# Mutating a minibinder against a DUF2004 domain-containing protein

The target is a DUF2004 domain-containing protein, or possibly one domain of it. Its binding site consists of an exposed strand edge and a neighbouring helix.

Target sequence: MDISAVIGEELLAVEFVQDFLQLRFSTPLFILYDWPHVLHTDYSVAYGEPDYRNALCALIGETVSEASLEEGAALTIEFSNGVVLGLSLREEDVDSPVSGSYSETGDPTDAEEF

Starting minibinder, 71 residues: SENVKVTLGNLFDHAMKEVAKKIKNPNRIKMKRDGDIVRVIFEAVEDGIPKTLTLIFHLDENGELTLIAEQ

Backbone model:
Amino acid sequence: MDISAVIGEELLAVEFVQDFLQLRFSTPLFILYDWPHVLHTDYSVAYGEPDYRNALCALIGETVSEASLEEGAALTIEFSNGVVLGLSLREEDVDSPVSGSYSETGDPTDAEEF
Amino acid sequence: SENVKVTLGNLFDHAMKEVAKKIKNPNRIKMKRDGDIVRVIFEAVEDGIPKTLTLIFHLDENGELTLIAEQ
């Protein structure tokens, strides 16, 4: 899936909806049913750790420098400050055929599942 | 209680402590930045009634957040 439209976009909102996460950029939107790791140079924060939600929210205002979605492998979003959001899409790591959806326009009704 | 310097790195925990005084169990929590303004929006349904609380922060040049309004 081509998510290159998110490169150069600013993360504007982090939305915690009961069963899932929404990452809203200037225009693109990610709806994630699994929780990405927050990867720093020297450490990472995984879902369930005390600082996880703070670590996600710290990215608000940061700009995407690189991004890729390789189906069956990973979703990766790297910010200009060097922090990476990583979500495994490997069969052994997923419980469902759908891990999330991506809308280039920001409209969830136009989103493509992955 | 203590006054902790608020940043984007601790905003979620800070805002949850403030909201716990007014909303028991929010089912949606949104953090949104618009320039120097950061909004934390809490949504809940209590006794069948929808409730929303918005905390509005100003973000300064040093990354420090100051609560400027509550709606």

The binder's first strand, N27 to R33, pairs with the target through backbone hydrogen bonds to Q18, F16, V14 and L12. From the binder's first helix, F12 lies against target F16 and R53, while D13 hydrogen-bonds to target N54.

All structures and binding outcomes here are computational estimates, with no measurements behind them. Each mutant is compared with the parent, meaning the best design at that point, and mutated positions are always the binder's.

## K to H at position 30

This mutation is expected to reduce affinity. Histidine rests against target E15 just as lysine does, so the contacts alone do not explain the drop. A rigid, mostly neutral ring may suit this strand position less well.

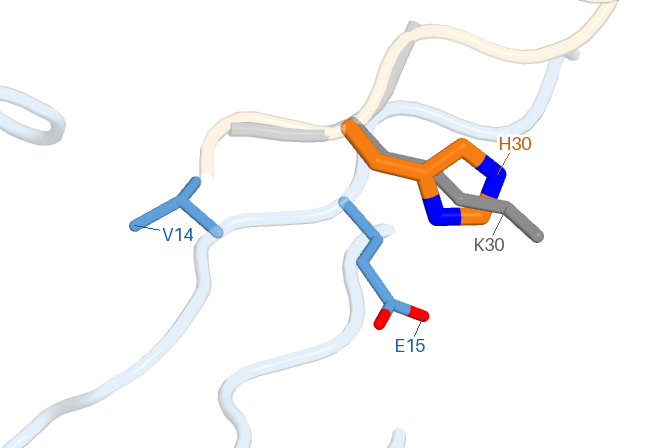
K to H at position 30, with the old side chain in gray, the new one in orange, and target V14 and E15 in blue. Each close-up shows one of several predicted models, with close polar atoms joined by dashes; a bond that most other predictions lack is treated as absent in the text.

## K to Y at position 30

Tyrosine is expected to hurt binding badly. It still meets target E15, and binder R28 even gains a salt bridge to that glutamate. Together with the histidine result, this suggests that rings fit poorly here, although no lost contact shows why.

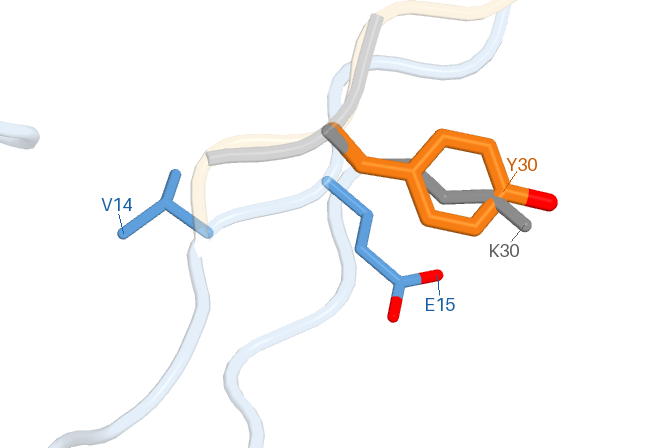
K to Y at position 30, beside target V14 and E15.

## R to K at position 33

Lysine is expected to enhance affinity, and this mutant becomes the parent. It keeps arginine's backbone hydrogen bond to target L12 and its contacts with I60 and G61, while adding a salt bridge to target E10. Both residues are positive, so the gain probably comes from where the shorter side chain places its charge.

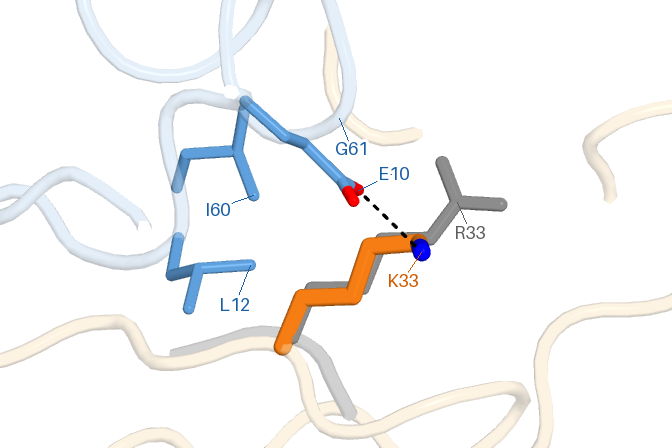
R to K at position 33, with target E10, L12, I60 and G61.

## L to V at position 8

A large loss of affinity is expected from this loop mutation. Leucine reaches target I60, whereas valine sits against A58, and binder F12 loses its backbone hydrogen bond to target N54. Valine is also hydrophobic, but it seems too short to do leucine's job.

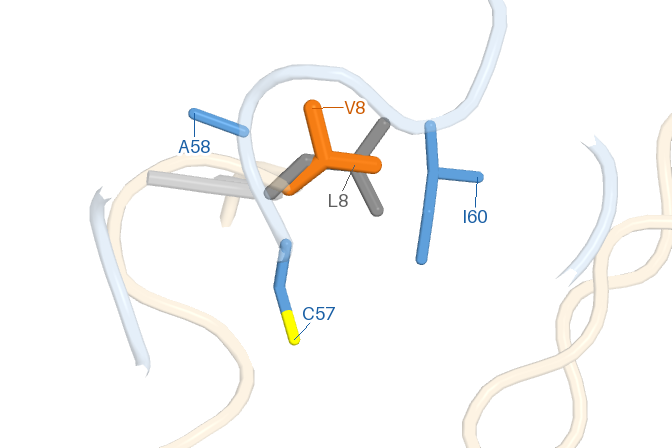
L to V at position 8, near target C57, A58 and I60.

## L to H at position 11

Histidine here is expected to hurt greatly. The parent's leucine only grazes target N54, and the mutant cannot be placed reliably on the target. So slight a contact hardly explains the loss; L11 may instead support the binder's first helix.

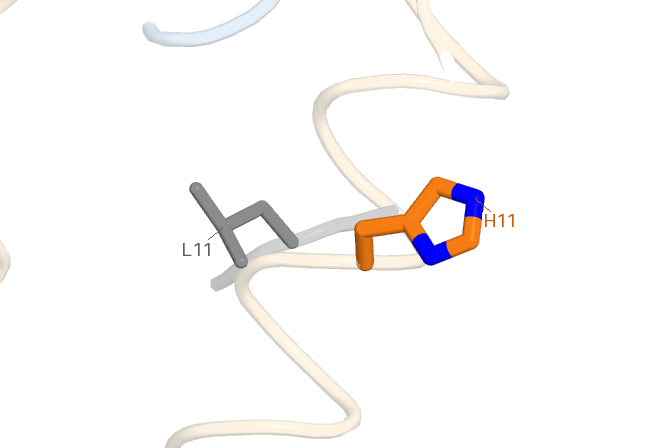
L to H at position 11, with the mutant laid onto the parent's pose.

## K to G at position 33

Removing this side chain is expected to reduce affinity sharply. The backbone bond to target L12 survives, but the E10 salt bridge and the contacts with I60 and G61 disappear. Binder L8 also loses touch with target I60. Strand pairing alone appears insufficient at this position.

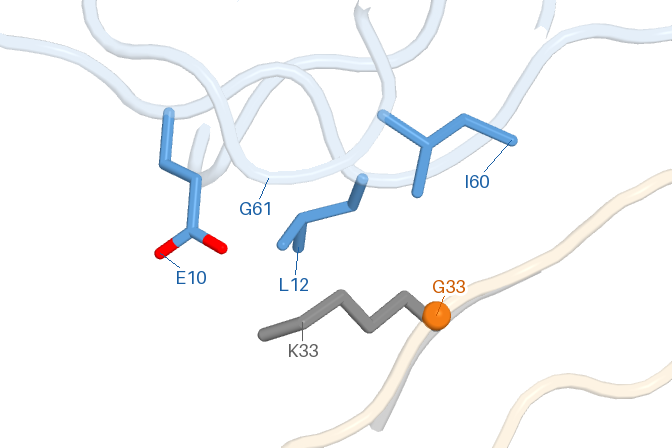
K to G at position 33, with target E10, L12, I60 and G61.

## D to E at position 34

Predicted binding is essentially unchanged, so the parent keeps D34. Neither acid makes a lasting contact with the target, which probably explains why an extra methylene matters so little.

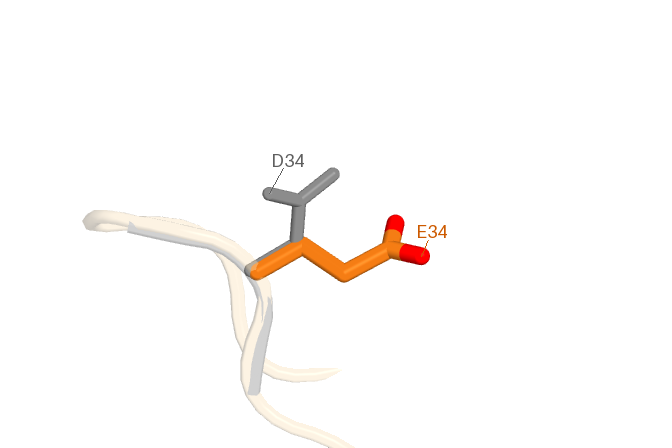
D to E at position 34, with no target residue close enough to draw.

## K to G at position 30

Glycine is expected neither to help nor to hurt, and it is not carried forward. Lysine's contact with target E15 dwindles to a light brush with V14 and E15, while binder M31 picks up target I60. Either lysine contributes little, or the new contact offsets its removal.

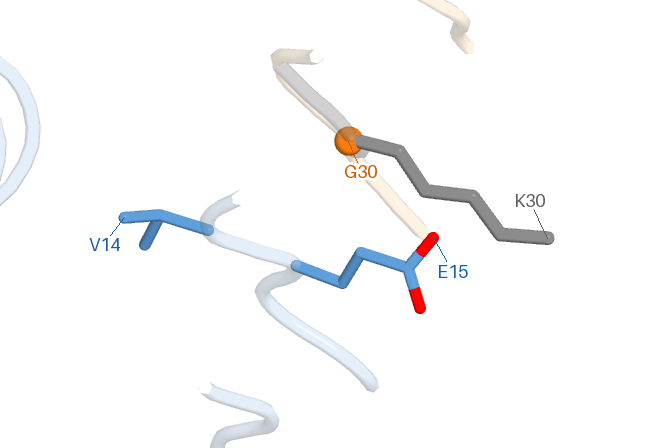
K to G at position 30, beside target V14 and E15.

## K to F at position 33

Phenylalanine is expected to hurt severely. Lysine pairs with target E10 and lies along I60 and G61, but the mutant has no trustworthy bound structure for comparison. An aromatic ring cannot form that salt bridge, and it may also be too broad for the space.

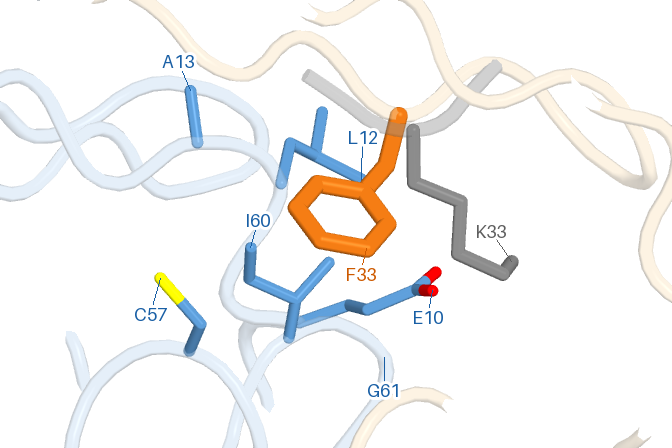
K to F at position 33, overlaid on the parent's pose among target E10, L12, A13, C57, I60 and G61.

## D to L at position 13

This helix mutation is expected to reduce affinity greatly. Aspartate hydrogen-bonds to target N54 through both backbone and side chain, while the leucine mutant yields no convincing complex. The polar contact seems to be worth more than relief from the nearby negative charge of target D51.

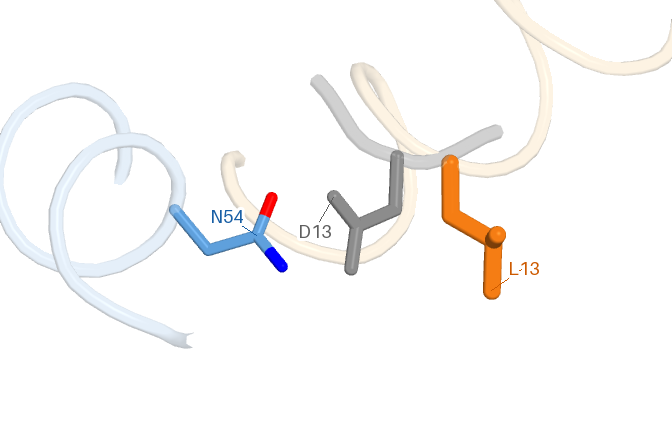
D to L at position 13, placed on the parent's pose beside target N54.

## K to T at position 30

Threonine is expected to help, and it joins K33 in the new parent. Like lysine, it rests against target E15, so no new contact accounts for the gain. It may combine a preference for strand geometry, which glycine lacks, with a smaller size than histidine or tyrosine.

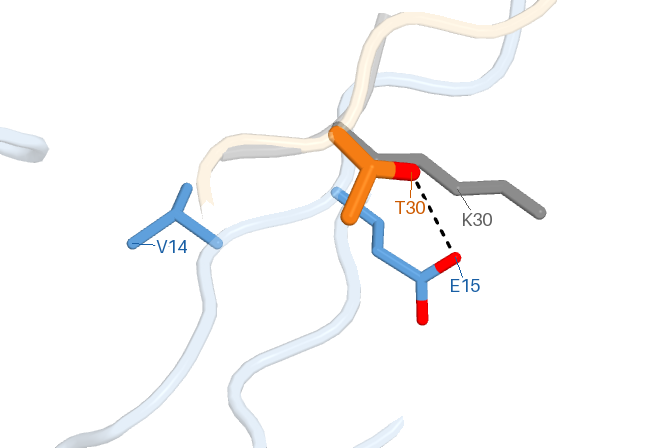
K to T at position 30, beside target V14 and E15.

## L to N at position 8

With asparagine, affinity is expected to fall steeply. Leucine's nonpolar contact with target I60 gives way to a contact with A58 and a hydrogen bond to the I60 backbone. As with valine, the likely cost is lost packing against I60, which the new bond apparently cannot repay.

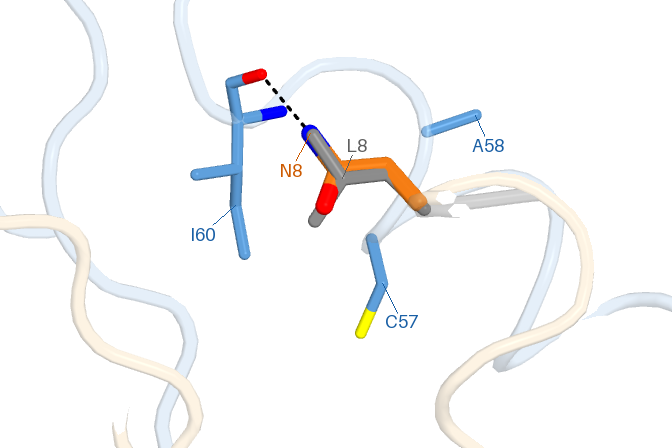
L to N at position 8, near target C57, A58 and I60.

## R to L at position 28

This mutation is expected to hurt. Leucine preserves the contact with target V17 but gives up the salt bridge that arginine makes to E15 in this parent. That attraction seems to outweigh any repulsion between the binder's arginine and target R24.

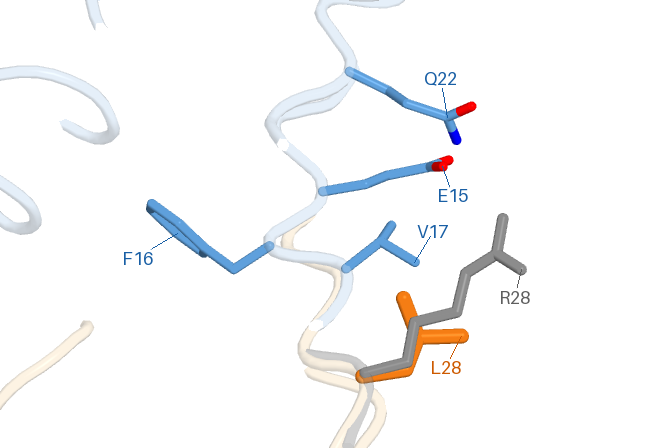
R to L at position 28, with target E15, F16, V17 and Q22.

## K to W at position 32

No real change in affinity is expected, and K32 stays. Tryptophan retains the contact with target A13 and also reaches target R24. The position appears to have room for bulk without rewarding it.

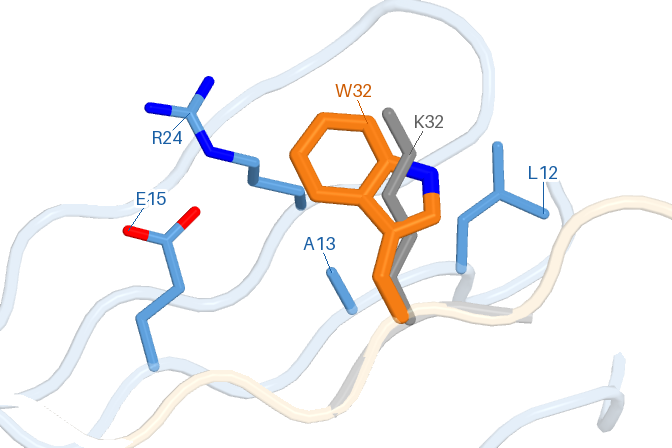
K to W at position 32, with target L12, A13, E15 and R24.

## F to D at position 12

Aspartate is expected to hurt binding heavily. It stays against target R53 and forms a salt bridge there, but the contact with target F16 is gone. Binder D13 also loses its backbone hydrogen bond to target N54. A charge pair is probably a poor trade for aromatic packing in this spot.

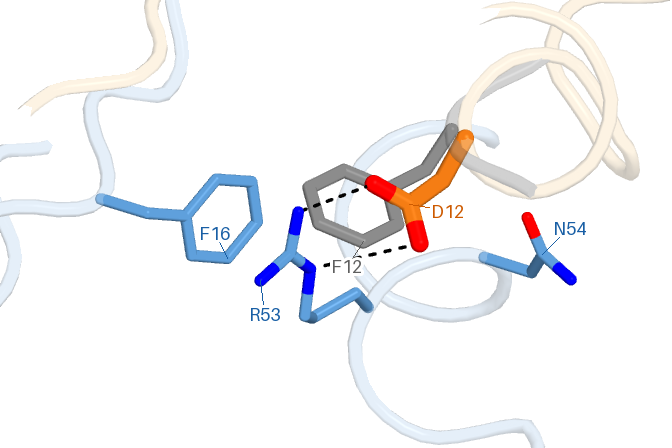
F to D at position 12, among target F16, R53 and N54.

## G to F at position 9

Adding a ring here is expected to reduce affinity. Glycine only skims target N54 and A58; phenylalanine settles against A58, but binder L8 comes away from target I60. The added bulk may shift the loop, sacrificing the same packing that both position 8 mutants lose.

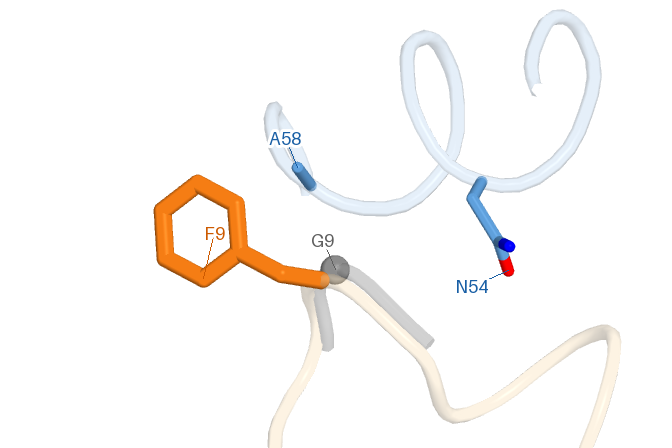
G to F at position 9, near target N54 and A58.

## M to V at position 31

Valine is expected to enhance affinity, so this mutant becomes the parent. Both residues share a backbone hydrogen bond with target V14 and lie against C57 and I60, leaving the gain unexplained by contacts. A less flexible, β-branched side chain may steady the strand while covering the same patch.

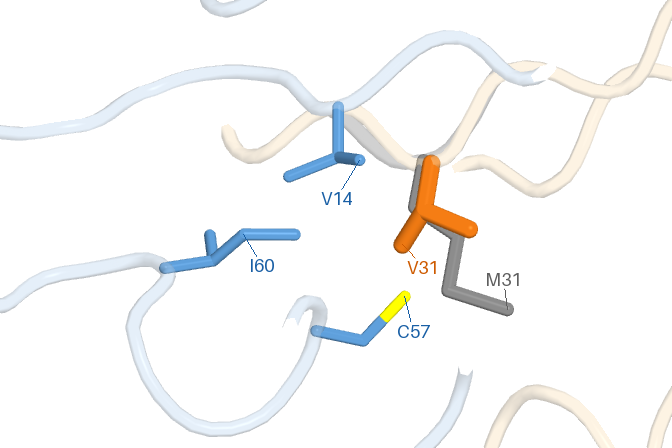
M to V at position 31, with target V14, C57 and I60.

## The design with K33, T30 and V31

The best design in the series combines R to K at position 33, K to T at position 30 and M to V at position 31. It is expected to bind far better than the starting design, and its interface is predicted with confidence.

Final sequence: SENVKVTLGNLFDHAMKEVAKKIKNPNRITVKKDGDIVRVIFEAVEDGIPKTLTLIFHLDENGELTLIAEQ

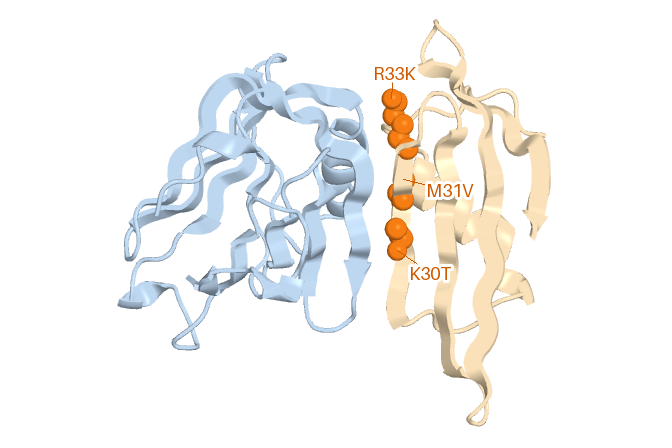
The whole complex, with the target in pale blue, the binder in pale orange, and the changed side chains T30, V31 and K33 as orange spheres.

## What this target wants from a binder

The predictions favor a binder strand that pairs with target L12 to Q18 through the backbone at positions 27, 29, 31 and 33. Positive side chains near its ends meet the target's acids, with R28 facing E15 and K33 facing E10. Between them, compact β-branched residues are preferred: threonine at 30, and valine at 31 against target C57 and I60. Positions 32 and 34 each tolerate the one substitution tried.

Outside the strand, the predictions favor a leucine at 8 that reaches target I60, a small residue at 9 and leucine at 11. They also favor an aromatic ring at 12 against target F16, and aspartate at 13 to hydrogen-bond with target N54.

They disfavor rings at 9, 11, 30 and 33, shorter side chains at 8, and removing the charge at 13, 28 or 33. At positions 8 and 12, giving up nonpolar packing is expected to hurt even when a hydrogen bond or salt bridge takes its place.